Client: The target is ARAD1C07722p: MAKPSVLFVCVHNAGRSQMAAGYLSHLAGDTIEVRSAGSAPANSINPVVVEAMLEEGIDIRNQKPKILTTDAVQASDVVITMGCGDACPVFPGKRYLDWKLDDPAGEGIDAVRTIRQEIRQRIEGLLELL

The starting nanobody, numbered sequentially, is: QVQLVESGGGVVQPGRSLRLSCAASGSTSSLKAMGWYRQAPGKQRELVASIFIGSGITNYADSVKGRFTISRDNSKNTMYLQMNSLKPEDTAVYYCYANRFGEGSLGWLEPEFYWGQGTQVTVSS

Computed backbone of the complex, before any changes:
């Protein structure tokens, strides 16, 4: 069967969705196709988020925020929203989750580490469901 | 339940315009989005345009960008599709749709889709 695909969506694609995509790619990138996008993408990834992920051995420095497209949603089996409101299109035949996560924008490393830990726990739970 | 009633289809020459309407009634307070799909003979149903009810954010198929405009009148629970510069390739049955998330299990959201009966648009010389 084709490799399952997961799309993570937040507003800026510079924090939450990048951390989630980084973890899932790190843990299961050989078996799951991982994508991320933002409804209003930032110009660059959040540097505090990059630092927090490097502490876990996950390098997302080269990731660029990307605009959410209908094609990306249609191409994905699982779509997970994290604070993007009603900006993510809904299609028949897709599985959807909404993760209520604090926004790392403007936060220092300690706050970002807390958000990172919650994301890790949710990713580990997601892997049991896929 | 949500009921959707389309109107405004017809036969037109290439380059002309049509405006489709879709009136929603019933349990409409929790709808997330409305929009239009179309199905040409022998083809699969494809998304044409959508609009999010809360944010007003719109999405369009590449084949209709710049020619079609989706809009919504919140006070009347009615959605419109303005179709300009029509081409023979736009010939199809156009279906209004709406969706919401119903109660899911284990944290999953369960999309519920509602469909109208369709209205024929034919573009021919």
């Amino acid at each position: 069967m084709a490799k399952p695909s997961v799309l993570f969506v937040c507003v800026h694609n510079a924090g939450r969705s990048q951390m989630a995509a980084g973890y899932l790619s790190h843990l299961a990138g050989d078996t799951i196709e991982v994508r991320s996008a933002g409804s209003a993408p930032a110009n660059s990834i959040n540097p505090v988020v990059v630092e927090a992920m490097l502490e876990e051995g996950i390098d997302i420095r080269n990731q660029k925020p990307k605009i959410l497209t209908t094609d990306a949603v249609q191409a994905s089996d699982v779509v997970i929203t994290m604070g993007c409101g009603d900006a993510c299109p809904v299609f028949p035949g897709k599985r959807y989750l909404d993760w209520k996560l604090d926004d790392p924008a403007g936060e220092g490393i300690d706050a970002v580490r807390t958000i990172r830990q919650e994301i890790r726990q949710r990713i580990e739970g997601l892997l049991e469901l896929l | 339940q949500v009921q959707l009633v389309e109107s405004g289809g017809g036969v037109v020459q290439p380059g002309r315009s049509l405006r489709l309407s879709c009136a929603a009634s019933g349990s409409t307070s929790s709808l997330k989005a409305m929009g239009w799909y179309r199905q040409a003979p022998g083809k699969q149903r494809e998304l044409v345009a959508s609009i999010f009810i809360g944010s007003g954010i719109t999405n369009y198929a590449d084949s209709v960008k710049g020619r079609f405009t989706i809009s919504r009148d919140n006070s009347k629970n009615t959605m419109y599709l303005q179709m300009n510069s029509l081409k023979p390739e736009d010939t199809a049955v156009y279906y209004c749709y709406a969706n919401r998330f119903g109660e899911g299990s284990l944290g999953w959201l369960e999309p519920e889709f509602y469909w109208g009966q369709g209205t024929q648009v034919t573009v021919s010389s």

Consultant: Every structure and binding effect here is computed rather than measured.

Client: The first mutant puts tyrosine in place of binder Lys32 in CDR1 and isoleucine in place of Phe52 in CDR2. The lysine forms a salt bridge with target Asp86, and the phenylalanine rests on Asp86, Ala87 and Cys88. Would it bind less well than the start?

Consultant: No, it is predicted to bind better, and becomes the working design. Tyr32 lies against target Asp86 and Val90 and hydrogen-bonds to the Cys88 backbone. Ile52 keeps Asp86 and Ala87, while binder Ser55 gains a hydrogen bond to the Asp86 backbone. Together these may outweigh the salt bridge.

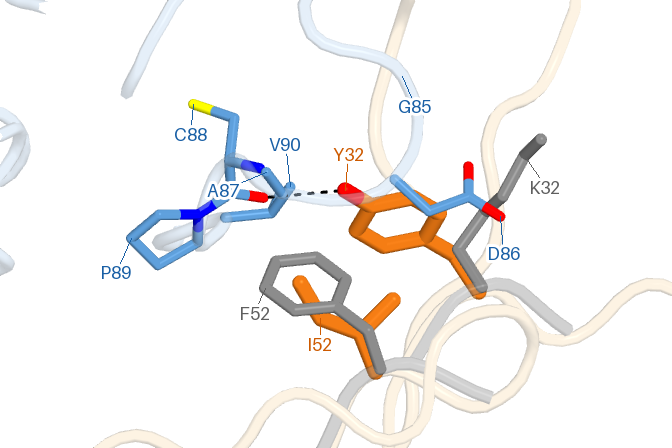
Tyrosine at 32 and isoleucine at 52 by target Gly85 to Val90, with old side chains gray, new ones orange and target residues blue. Throughout, dashed lines are the polar contacts of just the one model drawn; the discussion ignores those that don't recur across predictions.

Client: In CDR2, Ile52 contacts target Asp86 and Ala87, and Gly54 grazes Asp86. What do glutamate in place of Ile52 and alanine in place of Gly54 do to the interaction?

Consultant: They are predicted to loosen it greatly, leaving no reliable bound arrangement. Glutamate may be repelled by target Asp86, though alanine could contribute.

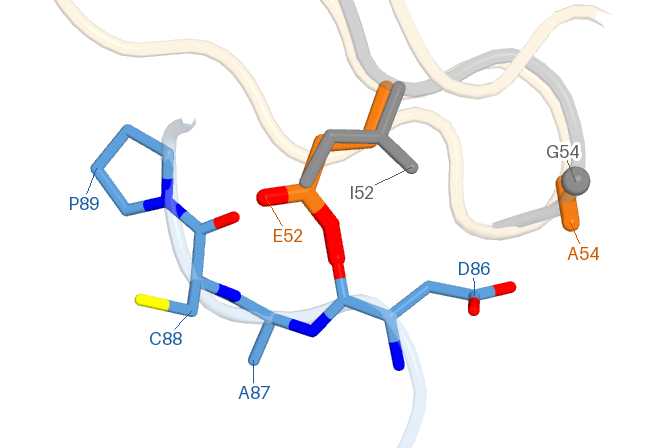
Glutamate at 52 and alanine at 54 by target Asp86 to Pro89.

Client: Are phenylalanine in place of Tyr32 and arginine in place of Pro111 likely to hurt? The tyrosine bonds to target Cys88, and the CDR3 proline sits against Val90 and Tyr96.

Consultant: Yes, severely in the prediction, which cannot place this mutant with confidence. Phenylalanine lacks the hydrogen-bonding hydroxyl, and arginine brings bulk and charge to a hydrophobic spot. Either could be responsible.

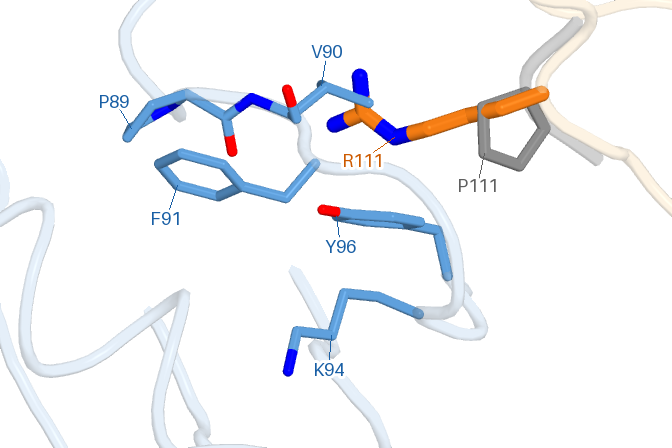
Arginine at 111, overlaid on the earlier design's pose, by target Val90, Phe91, Lys94 and Tyr96.

Client: Would a mutant with lysine in place of Tyr32 and aspartate in place of Asn59 bind less well? Tyr32 touches target Asp86, Cys88 and Val90; Asn59, in CDR2, touches Thr70.

Consultant: Yes, predicted binding is weaker. Asp59 hydrogen-bonds to target Thr70, but Lys32 only brushes Asp86. Binder Ser55 loses Asp86, and Trp115 loses target Pro92. Removing the ring plausibly unsettles neighbouring contacts, although the changes aren't separated.

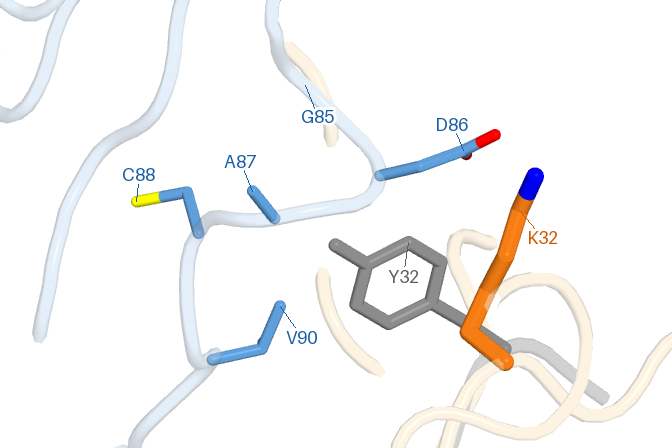
Lysine at 32 by target Gly85 to Cys88 and Val90.

Client: In CDR3, Pro111 meets target Val90 and Tyr96, while Glu112 has no lasting contact. What do valine in place of Pro111 and threonine in place of Glu112 do?

Consultant: They tighten the predicted interaction, and both join the working design. Val111 touches the same residues, Thr112 stays clear, and binder Asn99 loses its packing against target Val90. The contacts don't explain the gain.

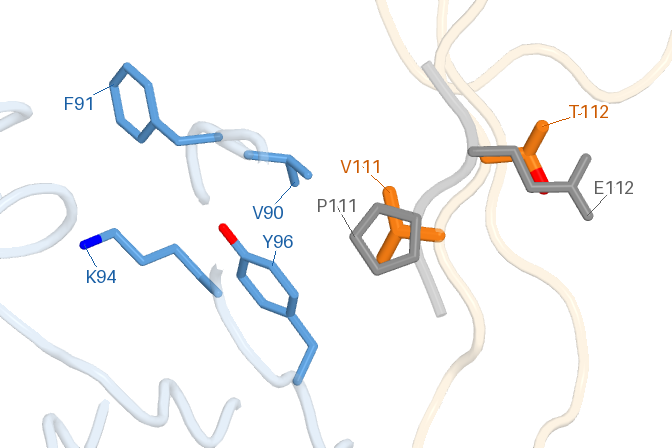
Valine at 111 and threonine at 112 by target Val90, Phe91, Lys94 and Tyr96.

Client: Is leucine in place of Gly104, a CDR3 residue with no regular target contact, likely to hurt?

Consultant: No, it should actually help, by the prediction, and it is carried forward. Leu104 only skims target Leu97, but binder Trp108 gains Leu126 while leaving Tyr96. Binder Leu109 loses Leu97, and Val111 loses Val90. Replacing a flexible glycine may settle the loop so that the tryptophan sits better.

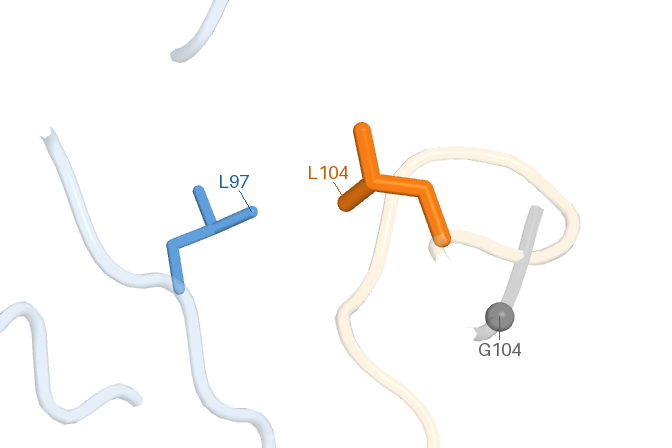
Leucine at 104 by target Leu97.

Client: Would phenylalanine in place of both Ile52 and Trp108 weaken binding? Ile52 touches target Asp86 and Ala87; Trp108, in CDR3, spans Val78, Arg95, Leu97, Leu126, Leu129 and Leu130.

Consultant: Yes, this mutant is expected to bind less well. Phe52 adds target Cys88 and Pro89, though binder Ile57 loses Ala87. Binder Leu109 regains target Leu97, but Phe108 misses Leu126 and Leu130. The smaller ring may underfill that hydrophobic patch, with position 52 possibly sharing the cost.

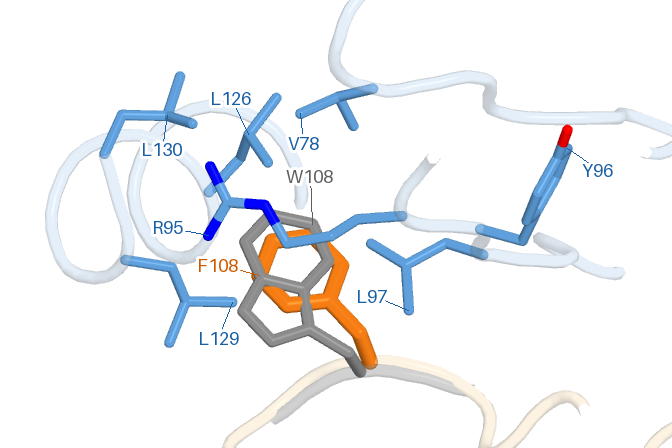
Phenylalanine at 108 by target Val78, Arg95 to Leu97, Leu126, Leu129 and Leu130.

Client: What does asparagine in place of Tyr32 do on its own, given the tyrosine's contacts with target Asp86, Cys88 and Val90?

Consultant: It loosens the modelled interaction. Asn32 just reaches target Val90, which binder Asn99 now leans on, and the Cys88 hydrogen bond disappears. Asparagine seems too short to do the tyrosine's job.

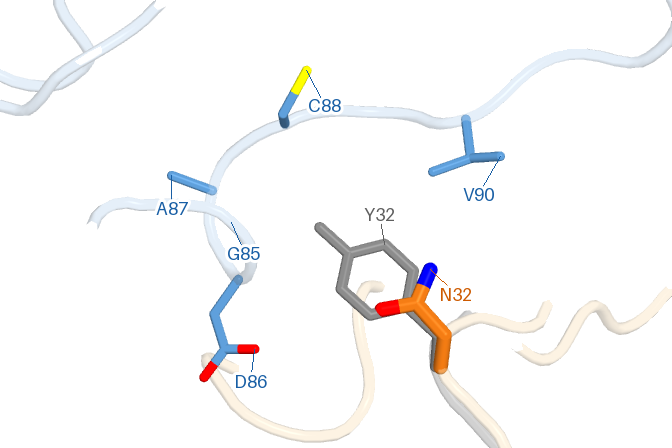
Asparagine at 32 by target Gly85 to Cys88 and Val90.

Client: Are histidine in place of Tyr32 and tyrosine in place of Phe101 likely to hurt? Tyr32 grips the target's Asp86 to Val90 loop, and Phe101, in CDR3, contacts Val90 and Tyr96.

Consultant: Yes, the predicted loss is large. His32 keeps the Cys88 hydrogen bond without the packing, and Tyr101 loses target Tyr96. Binder Tyr37 and Val111 pick up contacts, but Ser55 packs less and binder Asp62 approaches the like-charged target Asp71. That hydrogen bond apparently cannot make up for the losses.

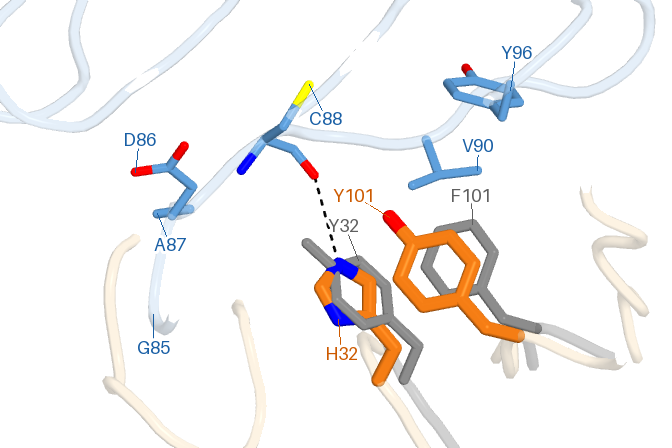
Histidine at 32 and tyrosine at 101 by target Gly85 to Cys88, Val90 and Tyr96.

Client: Would serine in place of Gly54 and arginine in place of Leu109 bind less well? Gly54 grazes target Asp86; Leu109, in CDR3, lies against Tyr96 and shares a backbone hydrogen bond with it.

Consultant: No, about as well in the prediction, so the working design stands. Ser54 hydrogen-bonds to target Asp86. Arg109 keeps both Tyr96 interactions and adds Leu97 and Asp98. A bond between backbones can survive a new side chain, which may explain the tolerance.

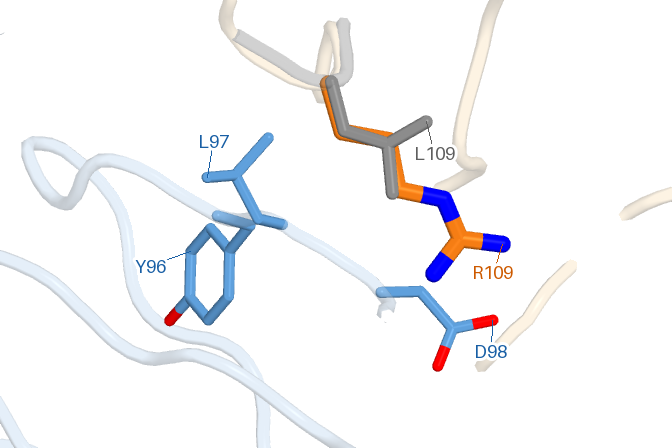
Arginine at 109 by target Tyr96, Leu97 and Asp98.

Client: What does lysine in place of Tyr32 do alone, replacing the ring that sits against target Asp86 and Val90?

Consultant: It sharply loosens the predicted interaction. The salt bridge to target Asp86 returns, and binder Ile57, Trp108 and Val111 gain contacts, but the hydrogen bonds from position 32 and Ser55 to the target backbone vanish. Charge pairing seems a poor substitute for the tyrosine's fit.

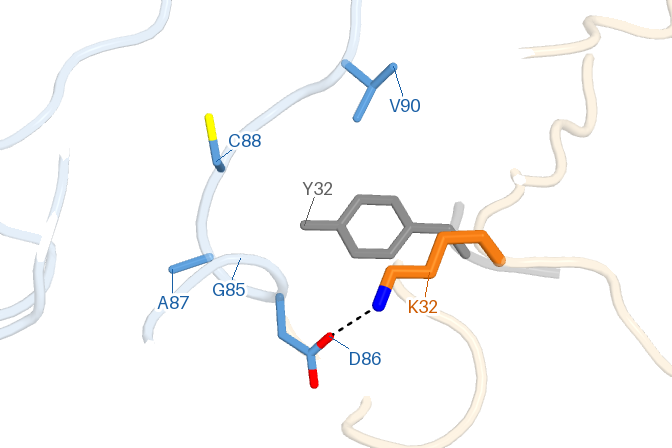
Lysine at 32 by target Gly85 to Cys88 and Val90.

Client: Are asparagine in place of Tyr32 and valine in place of Leu104 likely to hurt? The tyrosine holds target Asp86, Cys88 and Val90, and the leucine skims Leu97.

Consultant: Yes, the prediction says they do. Asn32 again only brushes target Val90, and Val104 makes no lasting contact. Binder Val111 regains Val90, but Ser55 stops packing against Asp86 and Phe101 loses Tyr96. Asparagine alone is already unfavorable, so valine's share is unclear.

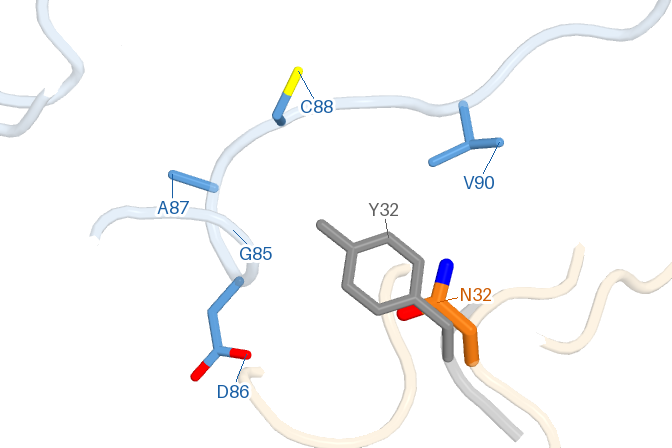
Asparagine at 32 by target Gly85 to Cys88 and Val90.

Client: Would methionine in place of Phe101, which bridges target Val90 and Tyr96, bind less well?

Consultant: Yes, computed binding drops. Met101 keeps target Val90 but loses Tyr96, as tyrosine does here. Spanning both probably takes a rigid ring with no polar addition.

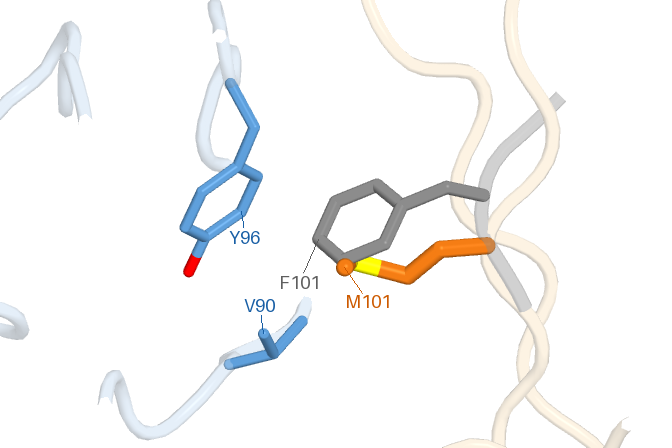
Methionine at 101 by target Val90 and Tyr96.

Client: Leu106, in CDR3, lightly touches target Leu129. What does methionine in place of Leu106 do?

Consultant: Nothing notable; the predicted interaction holds, and the working design keeps leucine. Met106 makes the same faint contact, suggesting that this peripheral position accepts either hydrophobic side chain.

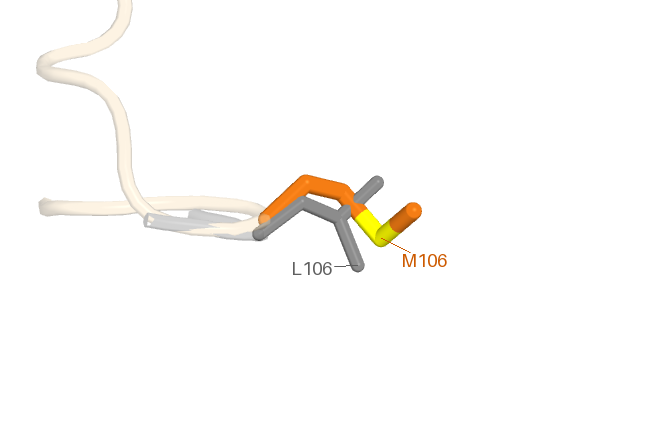
Methionine at 106, with no target residue near enough to draw.

Client: Is tyrosine in place of Ser55 likely to hurt? This CDR2 serine nestles against target Asp86 and hydrogen-bonds to its backbone.

Consultant: Yes, it is expected to hurt badly. Tyr55 lies against target Gly85 instead, the hydrogen bond goes, and binder Tyr32 also loses Asp86. The ring is probably too bulky for the serine's close approach.

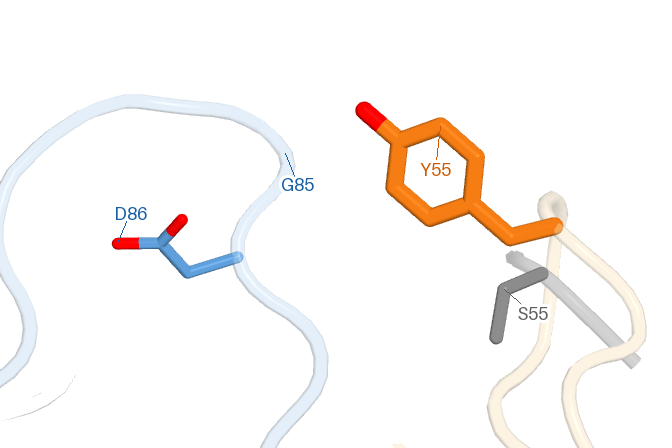
Tyrosine at 55 by target Gly85 and Asp86.

Client: Would aspartate in place of Gly54 and serine in place of Asn99 bind less well? Gly54 grazes target Asp86, and Asn99, in CDR3, grazes Val90.

Consultant: Yes, less well in the model. Asp54 puts a negative charge beside target Asp86, and Ser99 has no lasting contact. Repulsion is a likely cause, since the mutant carrying neutral serine at 54 holds up, but position 99 may contribute.

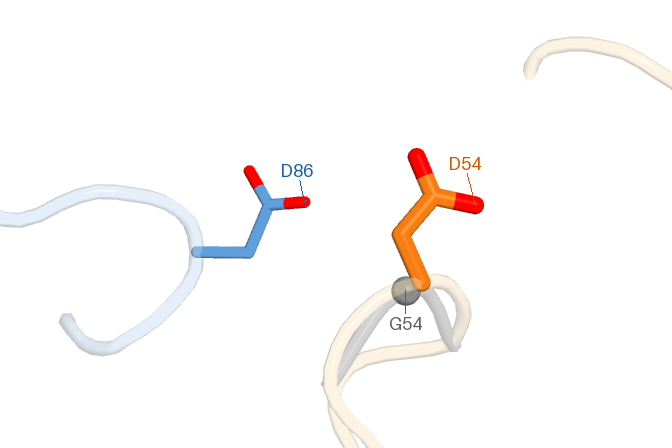
Aspartate at 54 by target Asp86.

Client: What do methionine in place of Asn99 and phenylalanine in place of Leu109 do? Asn99 is just within reach of target Val90, and Leu109 pairs with Tyr96.

Consultant: They greatly loosen the predicted interaction, and no dependable complex emerges. Either larger side chain might crowd CDR3, though the tolerance of arginine at 109 argues against size alone there.

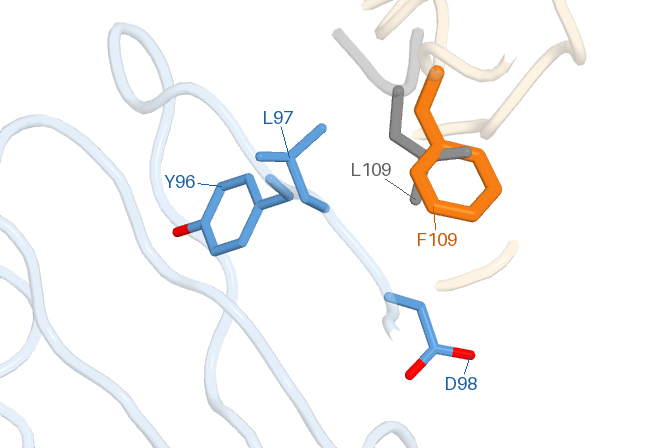
Phenylalanine at 109 by target Tyr96, Leu97 and Asp98.

Client: Is glycine in place of Glu110, which sits in CDR3 without a consistent target contact, likely to hurt?

Consultant: Yes, predicted binding weakens. Gly110 also stays clear of the target, so contacts offer no explanation. Extra flexibility beside Leu109's backbone hydrogen bond is one possibility.

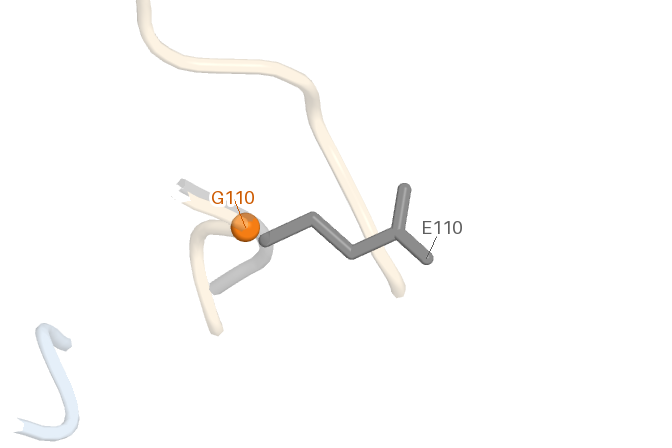
Glycine at 110, with no target residue near enough to draw.

Client: Which design comes out best overall?

Consultant: The working design with Tyr32, Ile52, Leu104, Val111 and Thr112. It is predicted to bind far better than the start, with moderate confidence in its interface.

Its sequence is: QVQLVESGGGVVQPGRSLRLSCAASGSTSSLYAMGWYRQAPGKQRELVASIIIGSGITNYADSVKGRFTISRDNSKNTMYLQMNSLKPEDTAVYYCYANRFGELSLGWLEVTFYWGQGTQVTVSS

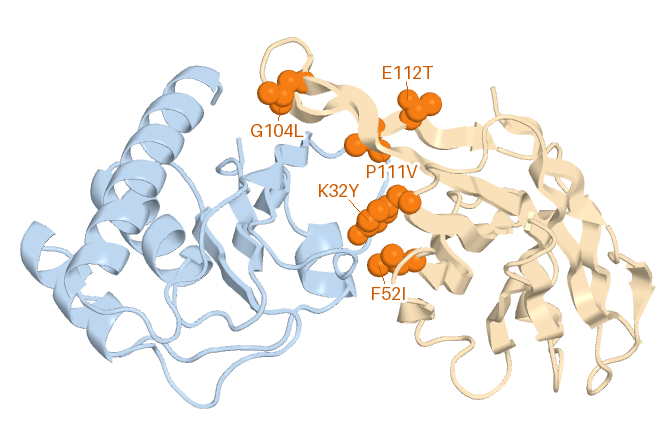
The whole final complex, with the target pale blue, the binder pale orange and side chains that differ from the start as orange spheres.

Client: What does this target want from a binder?

Consultant: At the target's Asp86 to Pro92 loop, the predictions favor close packing with hydrogen bonds to the backbone. Binder Tyr32 supplies both, as does the small, polar Ser55. Hydrophobic Ile52 and Ile57 cover target Ala87, while binder Leu47, Phe113 and Trp115 meet Phe91 or Pro92. Nearby, binder Asn59 hydrogen-bonds to target Thr70.

Around the target's Arg95 to Leu97 strand, they favor a largely hydrophobic CDR3: Phe101 bridging target Val90 and Tyr96, residue 109 pairing with the Tyr96 backbone, compact Val111 alongside, and a large Trp108 reaching the helix at Leu126 and Leu129. Leucine at 104 seems to help indirectly.

They disfavor lysine or asparagine at 32, bulk at 55, methionine at 101 and glycine at 110. Acidic residues facing target Asp86, a smaller ring at 108 and arginine at 111 also look risky, though that evidence comes only from paired changes.